The target is a phosphohistidine phosphatase from Actinomycetota: MPTLILARHAKAEAPAPGLNDSDRALELIGRKASTRLGQVIAEAGLSPDLALVSPSVRTQQTWKLMSAALPDCDTRFEEELYETHVAGLLEVLNGAGDAETVVVVGHEPTSSAAAAHLAGPGSDKTALQRVAHGLPTGTAAVLEFDCPWSEITSRCGRLTAVLSGRDVEE

The starting binder is a nanobody (VHH), numbered sequentially along its chain: QGQLVESGGGLVQPGGSLRLSCADAGDTDDMNIMAWYRQAPGKERELVARITFDGYTKYADFVKGRFTISRDNAKSTLYLQMNSLKPEDTAMYYCARYDTLGGRRIYWGQGTRVTVSA

This is the structural model for those sequences.
């Protein structure tokens, strides 16, 4: 049964003149959130065996820190994930092969839009509300499927949780 | 902060190979970007190749396929394997490190000279 974890990179430095967007790096609080997100994923009993990572600095840093709490897994840098739409993300997922649990480390608005697009009957109502507003940085949507990755399409999955490495209370 | 020290440059015939090294004695952040740049006489400094801490690489169009960037994070060392060298590769080669924590800064080495001549 395929499981998908759609993670948004953690908090990164703001855009600045002369700074290429793909080079924007995580802030310190984003590094902490990335580490915690990996721990939260592990505590939920999830173990990715494939990671599909946007090649920007902030998504690579997020994944490296998340992965410290997770078993070793195949990591692929997918140029498509840097600037894509839901359809492009689905094309990347359709190529996931025999992976059991895939984590995607990407960007908004595509991560939450994809979660909403894939979520079908039996999805958790609280998780649906959370993705409808967009995923905060350092936050991931978890979906389960009864079909192979090559057949994933609209409303095919069940959105089961939203997990976050951010501080939950102030 | 640290000092970047390049080595491995020299005089080589066309078609030859060189391996450049860059030691980063003051490496304080292991989630950085490192790069090789070059500057030929009378030209602006240009990117040759870059590599992230996680091994993701990008190459300038003119060197793709002939040069290979790599890094050994345990030794805090950056490499550039240069094969099939051409006279137009003659330049001063510089190691660079992008500090990605705190105030973003680029640190430069002193450079190592590569001369490719018949």
């Amino acid at each position: 049964m395929p499981t998908l974890i759609l993670a948004r990179h953690a908090k990164a430095e703001a855009p600045a003149p002369g700074l290429n967007d793909s080079d924007r790096a995580l802030e310190l609080i984003g590094r902490k959130a990335s580490t915690r997100l990996g721990q939260v994923i592990a505590e939920a009993g999830l173990s990715p065996d494939l990671a599909l990572v946007s090649p920007s600095v902030r998504t690579q840093q997020t994944w490296k820190l998340m992965s410290a709490a997770l078993p070793d897994c195949d990591t692929r840098f997918e140029e498509e994930l840097y600037e894509t739409h839901v359809a492009g993300l689905l094309e990347v997922l359709n190529g996931a092969g025999d992976a059991e649990t895939v984590v995607v480390v990407g960007h908004e608005p595509t991560s939450s839009a994809a979660a909403a697009h894939l979520a079908g009957p039996g999805s958790d109502k609280t998780a649906l509300q959370r993705v409808a507003h967009g995923l905060p940085t350092g936050t991931a949507a978890v979906l389960e499927f009864d079909c192979p990755w090559s057949e994933i399409t609209s409303r095919c999955g069940r959105l089961t949780a939203v997990l976050s490495g951010r501080d939950v209370e102030e | 902060q640290g000092q970047l020290v390049e080595s491995g440059g020299g005089l080589v015939q066309p078609g030859g190979s060189l391996r450049l090294s860059c030691a980063d004695a003051g490496d304080t952040d292991d989630m950085n970007i490192m790069a090789w740049y070059r500057q030929a006489p009378g030209k602006e400094r240009e990117l040759v190749a870059r590599i992230t801490f996680d091994g993701y690489t990008k190459y300038a169009d003119f060197v793709k396929g002939r040069f290979t960037i790599s890094r050994d994070n345990a030794k805090s060392t950056l490499y550039l394997q240069m094969n099939s060298l051409k006279p137009e590769d003659t330049a001063m080669y510089y190691c660079a490190r992008y500090d990605t924590l705190g105030g973003r800064r680029i640190y430069w080495g002193q450079g190592t000279r590569v001369t490719v001549s018949a």

The structures and binding effects described here are plausible, but all are computed and none is measured.

## Arg104 to Ser

Versus the starting design, our initial template, the Arg104 to Ser variant is predicted to be a far weaker binder. In the template, this CDR3 arginine forms a salt bridge with target Glu13 and lies against both it and Leu19. Serine has neither the charge nor the reach to do this, which may be why the variant cannot be placed reliably on the target.

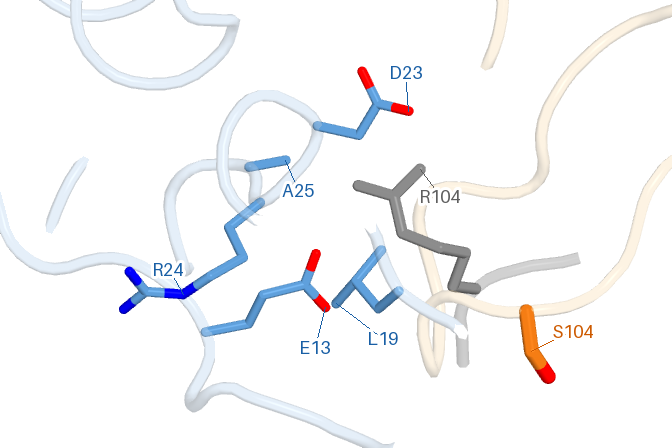
Arg104 to Ser, overlaid on the template's pose, with the old side chain gray, the new one orange and target residues, including Glu13 and Leu19, blue. These views use one predicted model apiece and draw its polar contacts as dashes; the text follows the consensus of the predictions, so the two can differ.

## Met31 to Phe

Met31 to Phe, in CDR1, is a large predicted regression from the template. The binder's methionine nestles among target Arg31, Gln61, Lys64 and Leu65, and its backbone hydrogen-bonds to Gln61. With phenylalanine, no dependable binding mode emerges. I suspect a rigid ring cannot follow this helical surface as a flexible chain can.

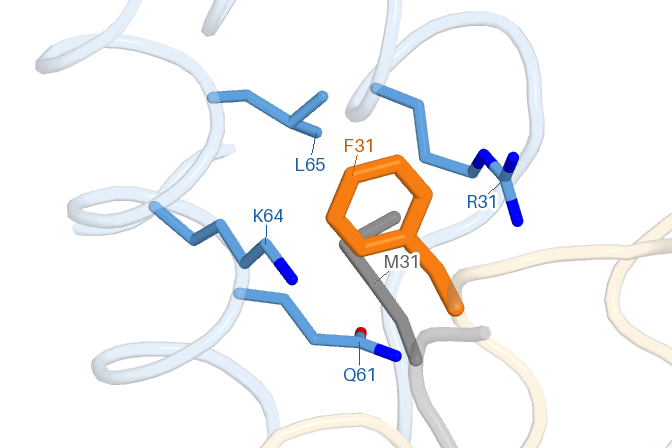
Binder Met31 to Phe, beside target Arg31, Gln61, Lys64 and Leu65.

## Arg104 to Asp

Consider Arg104 to Asp: relative to the template, computed affinity falls sharply. The mutation puts a short, negative side chain where arginine pairs with target Glu13 and covers Leu19. Repulsion from the glutamate is a reasonable guess, though the modelled complex is too uncertain to show it.

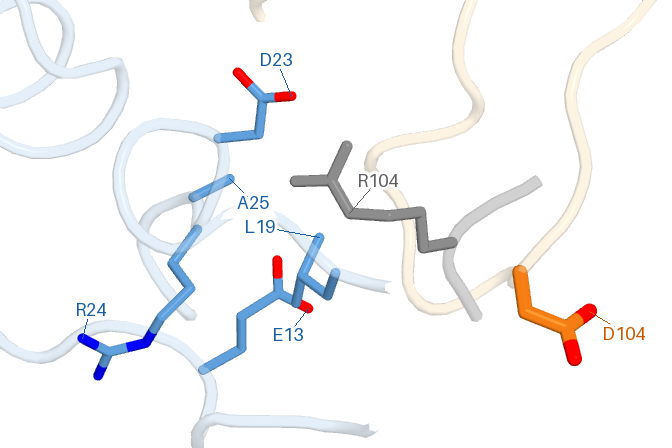
Arg104 to Asp, overlaid on the template's pose near target Glu13, Leu19 and Asp23.

## Phe53 to Met

The Phe53 to Met variant is expected to bind much worse than the template. This CDR2 ring rests on Gln60, Gln61 and Lys64 of a target helix. Methionine is also hydrophobic, yet it leaves the binder's position unresolved, suggesting that the ring's broad, flat shape matters.

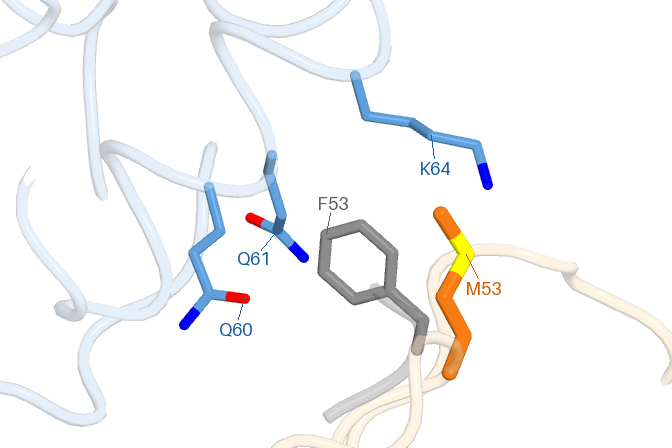
Phe53 to Met, against target Gln60, Gln61 and Lys64.

## Leu101 to Tyr and Arg104 to Gly

Against the template, the variant pairing Leu101 to Tyr with Arg104 to Gly is predicted to be the weaker binder. In the template's CDR3, Leu101 leans on target Arg31 while Arg104 engages target Glu13 and Leu19. Neither replacement can be located with confidence. The penalty is milder than for the preceding Arg104 mutations, but without glycine tested alone we cannot credit the tyrosine.

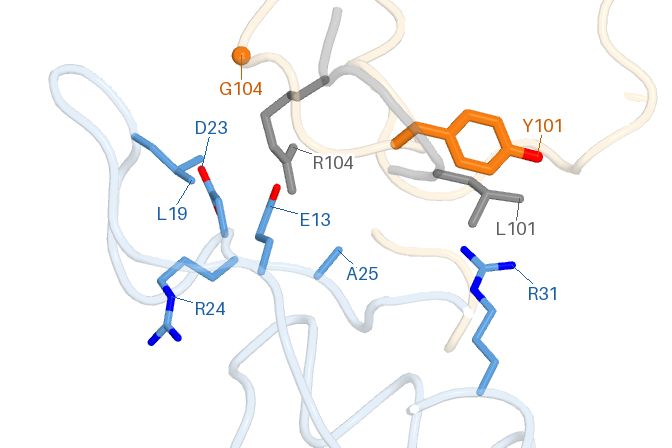
Leu101 to Tyr and Arg104 to Gly, overlaid on the template's pose near target Glu13, Leu19 and Arg31.

## Met31 to Tyr

Met31 to Tyr is modelled as a major step back from the template. Methionine's fit between target Arg31 and the helix bearing Gln61 gives way to an ill-defined complex. Tyrosine fares like phenylalanine, so the likely problem is aromatic bulk, which a hydroxyl does nothing to relieve.

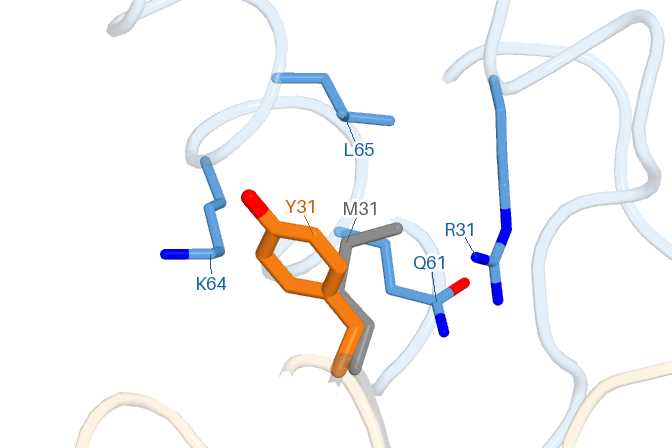
Binder Met31 to Tyr, overlaid on the template's pose beside target Arg31, Gln61, Lys64 and Leu65.

## Met31 to Ser

Take Met31 to Ser: predicted affinity drops far below the template's. Again the docking is uncertain, and serine is probably too short to replace methionine's packing on target Lys64, Leu65 and their neighbours. With small and aromatic replacements both disfavored, the site seems to need length and flexibility together.

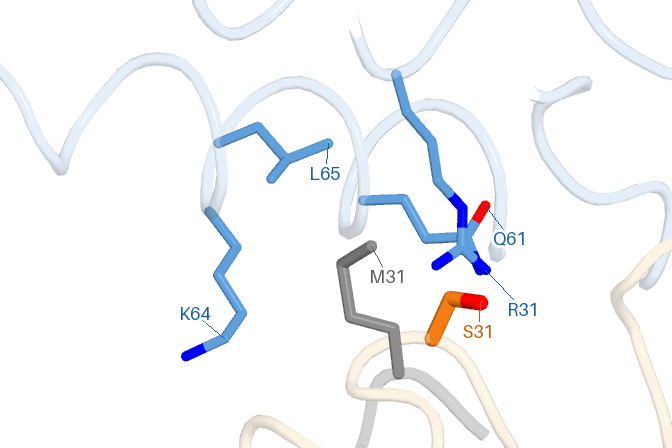
Binder Met31 to Ser, overlaid on the template's pose among target Arg31, Gln61, Lys64 and Leu65.

## Asp29 to Gly

The Asp29 to Gly variant is computed to bind far worse than the template. Glycine removes the CDR1 carboxylate that forms a salt bridge with target Arg31, and the binder has no well-defined placement. The lost charge pair may be responsible, although glycine could also loosen the loop.

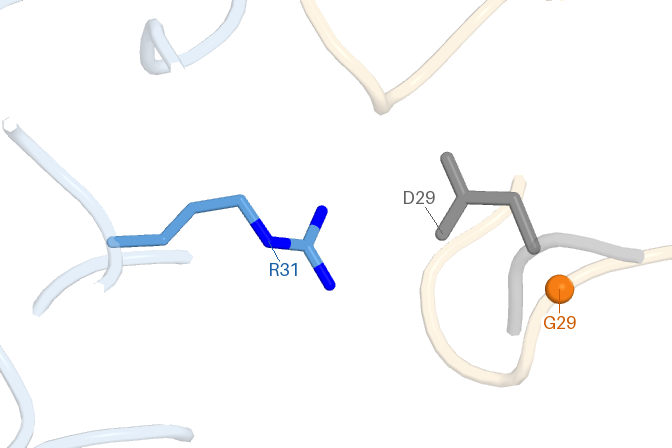
Asp29 to Gly, opposite target Arg31.

## Arg104 to Tyr

Compared with the template, Arg104 to Tyr is expected to give a much weaker binder. Tyrosine could in principle cover target Leu19, but it cannot form arginine's salt bridge to Glu13, and no convincing arrangement appears. Size alone seems insufficient here.

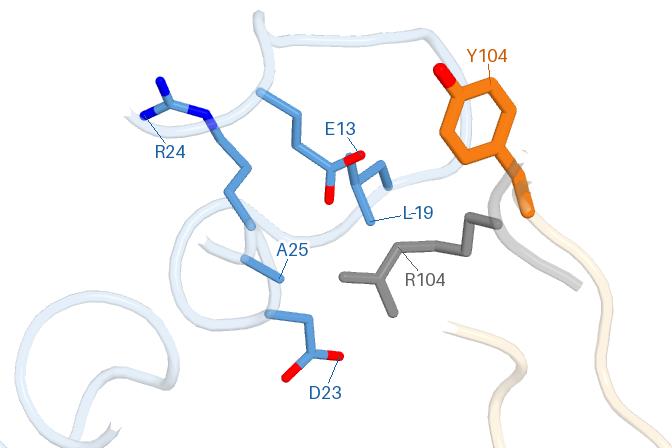
Arg104 to Tyr, overlaid on the template's pose near target Glu13 and Leu19.

## Asp54 to Val

Asp54 to Val, in CDR2, is a predicted improvement on the template. Aspartate touches only target Phe77, whereas valine also meets Gln60 and Lys64. A nonpolar side chain plausibly suits that aromatic ring and the aliphatic stems of its neighbours.

Elsewhere, binder Asp30 gains a salt bridge to target Lys64 and binder Tyr56 settles against target Gln60, while binder Met31 loses its backbone hydrogen bond to target Gln61. This variant becomes the template.

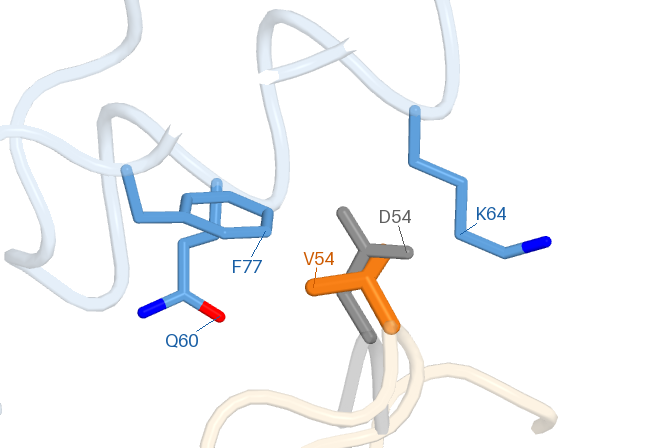
Asp54 to Val, among target Gln60, Lys64 and Phe77.

## Phe53 to Ser

Consider Phe53 to Ser: modelled affinity is greatly lowered relative to the new template. Serine still touches target Lys64 but gives up the ring's contacts with Gln60 and Gln61. Leaving that stretch of helix uncovered probably accounts for the loss.

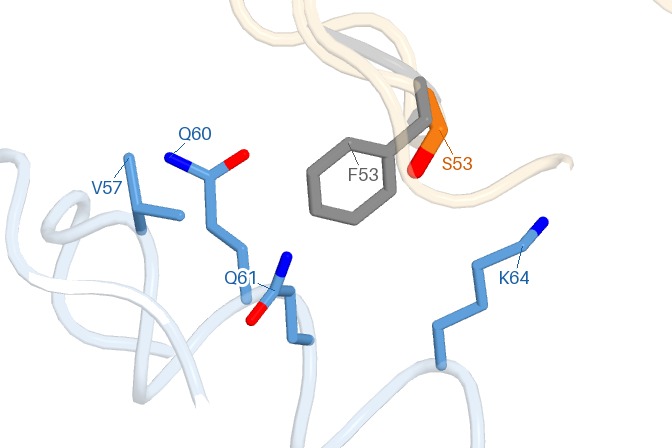
Phe53 to Ser, beside target Val57, Gln60, Gln61 and Lys64.

## Thr28 to Val and Gly103 to Glu

The variant combining Thr28 to Val in CDR1 with Gly103 to Glu in CDR3 is predicted to bind better than the template. Neither position makes a persistent contact with the target, before or after. Binder Met31 regains its backbone hydrogen bond to target Gln61, and binder Asp30 loses its salt bridge to target Lys64.

These contacts do not clearly explain the gain, and we cannot assign it to either mutation. Both join Val54 in the template.

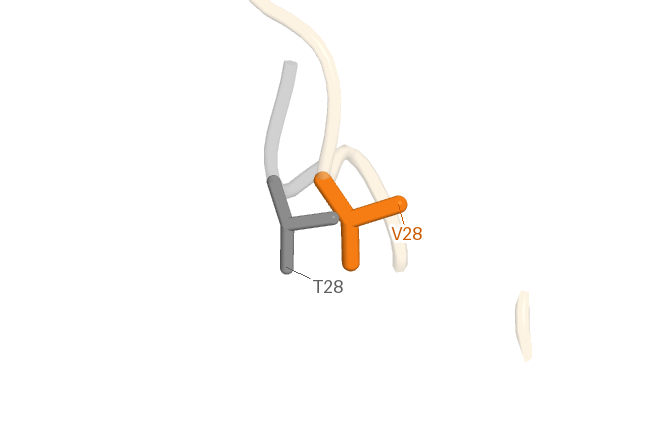
Thr28 to Val, with no target residue near enough to draw.

## Phe53 to Tyr and Arg104 to Gly

Versus this template, Phe53 to Tyr with Arg104 to Gly is computed to give a far weaker binder. The first mutation adds a hydroxyl to the ring lying on target Gln60, Gln61 and Lys64. The second removes an arginine that pairs with target Glu13, touches Leu19 and now hydrogen-bonds to the backbone of Asp23. The resulting geometry is unreliable. Losing arginine is the obvious suspect, but the effects cannot be separated.

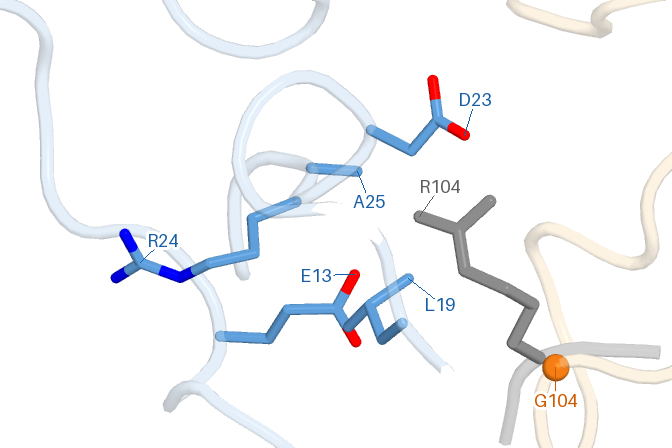
Arg104 to Gly, overlaid on the template's pose near target Glu13, Leu19 and Asp23.

## Val54 to Asp

Val54 to Asp, which restores the starting residue, is a large predicted regression from the template. The binder adopts a different pose, with aspartate hydrogen-bonding to target Gln61 in place of valine's packing against Gln60, Lys64 and Phe77. This supports the idea that the patch prefers a nonpolar partner.

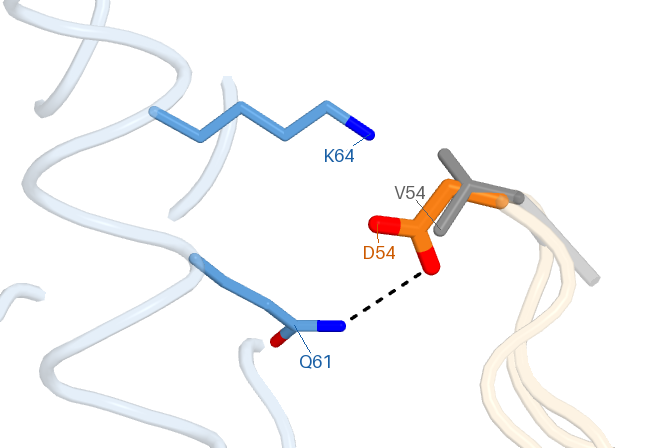
Val54 to Asp, with the template overlaid on the new pose beside target Gln61 and Lys64.

## Tyr56 to Lys

Take Tyr56 to Lys, in CDR2: expected affinity is much lower than the template's. Tyrosine sets its ring against target Pro55 and Phe77 and hydrogen-bonds to Glu79. Lysine might look a natural partner for that glutamate, but it yields no trustworthy complex. Charge apparently cannot replace the ring and its hydroxyl.

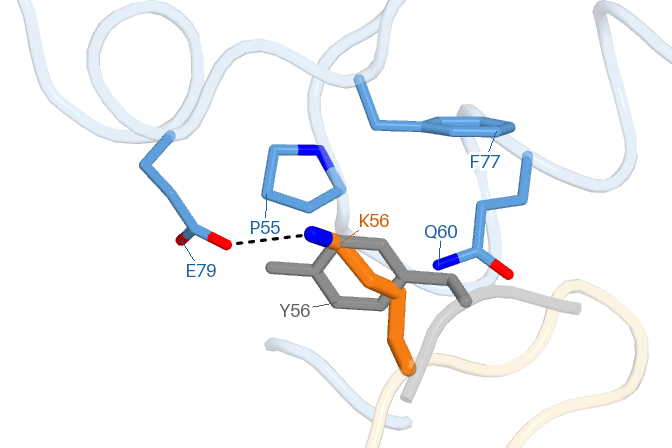
Tyr56 to Lys, near target Pro55, Gln60, Phe77 and Glu79.

## Asp29 to Glu and Phe53 to Val

The variant carrying Asp29 to Glu and Phe53 to Val is modelled to bind far worse than the template. Glutamate preserves the salt bridge to target Arg31, whereas valine keeps none of phenylalanine's contacts with target Gln60, Gln61 and Lys64. That points toward binder position 53, in line with its other substitutions, though a cost from glutamate is not excluded.

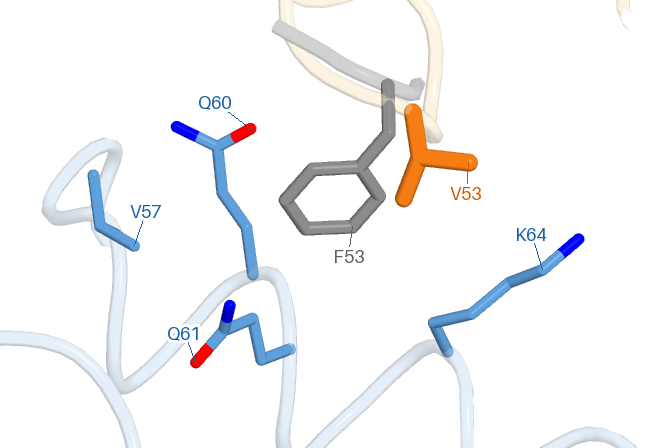
Phe53 to Val, near target Val57, Gln60, Gln61 and Lys64.

## Arg104 to Ser, revisited

Against the current template, Arg104 to Ser is predicted to give the weaker binder. Arginine's interactions with target Glu13, Leu19 and Asp23 disappear, and serine finds no lasting partner. The penalty is smaller than in the starting design, perhaps because the rest of the interface now compensates better.

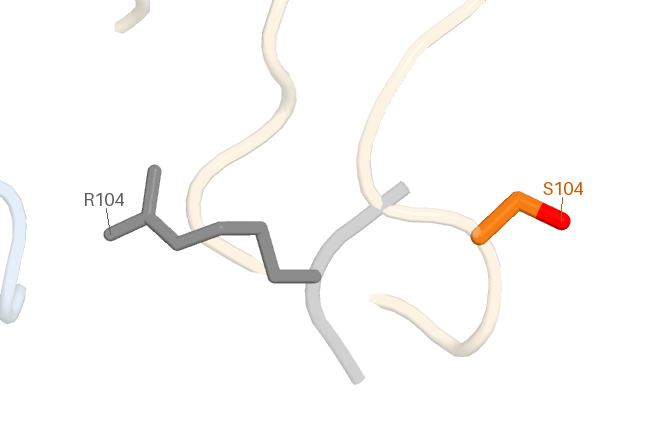
Arg104 to Ser, with the template overlaid on the new pose and no target residue close enough to show.

## Val54 to Met

Val54 to Met is a computed improvement on the template. Methionine keeps valine's contacts with target Gln60, Lys64 and Phe77 and extends to Trp63. Nearby, binder Tyr56 adds packing against target Glu79. The longer, flexible chain presumably fills this partly aromatic patch more completely, and the mutation is kept.

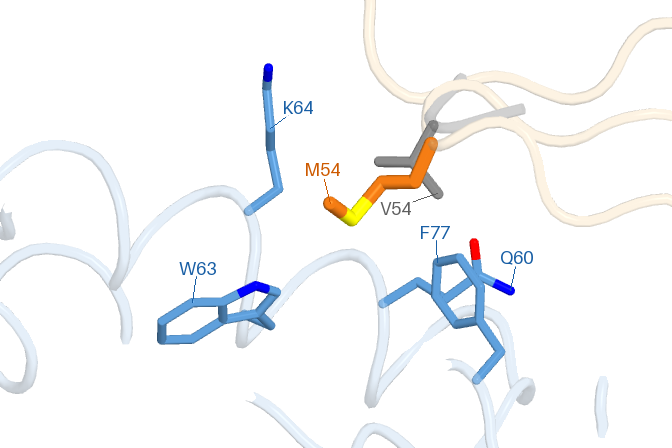
Val54 to Met, among target Gln60, Trp63, Lys64 and Phe77.

## What the predictions favor

The best design carries Thr28 to Val, Asp54 to Met and Gly103 to Glu, has a confidently modelled interface, and is predicted to bind far better than the start: QGQLVESGGGLVQPGGSLRLSCADAGDVDDMNIMAWYRQAPGKERELVARITFMGYTKYADFVKGRFTISRDNAKSTLYLQMNSLKPEDTAMYYCARYDTLGERRIYWGQGTRVTVSA

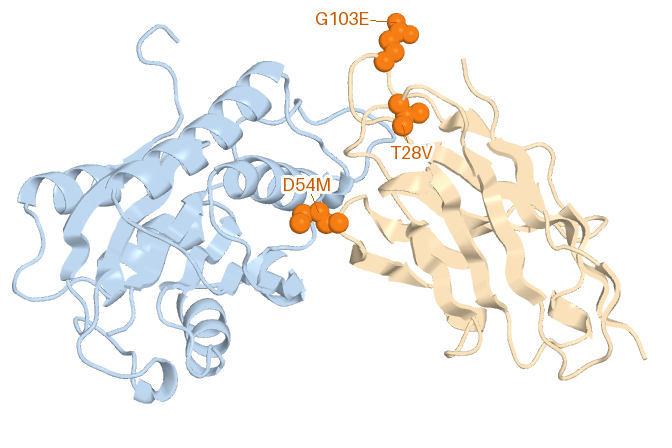
The final complex, with the target pale blue, the binder pale orange and side chains that differ from the start as orange spheres.

The predictions favor a binder that covers the target helix from Val57 to Leu65 with well-fitted nonpolar side chains. That means a flexible methionine at binder position 31, a phenylalanine ring at 53 and a hydrophobic residue at 54, preferably long enough to reach target Trp63. Beside them, binder Tyr56 offers a ring to target Pro55 and Phe77 and a hydrogen bond to Glu79.

Around this core, the models favor complementary charges: an acid at binder position 29 for target Arg31, and arginine at 104, which pairs with target Glu13 in earlier templates, although that pairing is not among the final design's contacts. Binder Arg50 pairs with target Asp23, and binder Ile33, Thr52, Thr100 and Leu101 add packing or hydrogen bonds, but none of these is varied alone. Binder Val28 and Glu103 are favored as a pair, for unclear reasons.

On the binder, the predictions argue against aromatic rings or serine at 31, smaller or nonaromatic residues at 53, aspartate at 54, lysine at 56, glycine at 29 and every tested replacement of Arg104.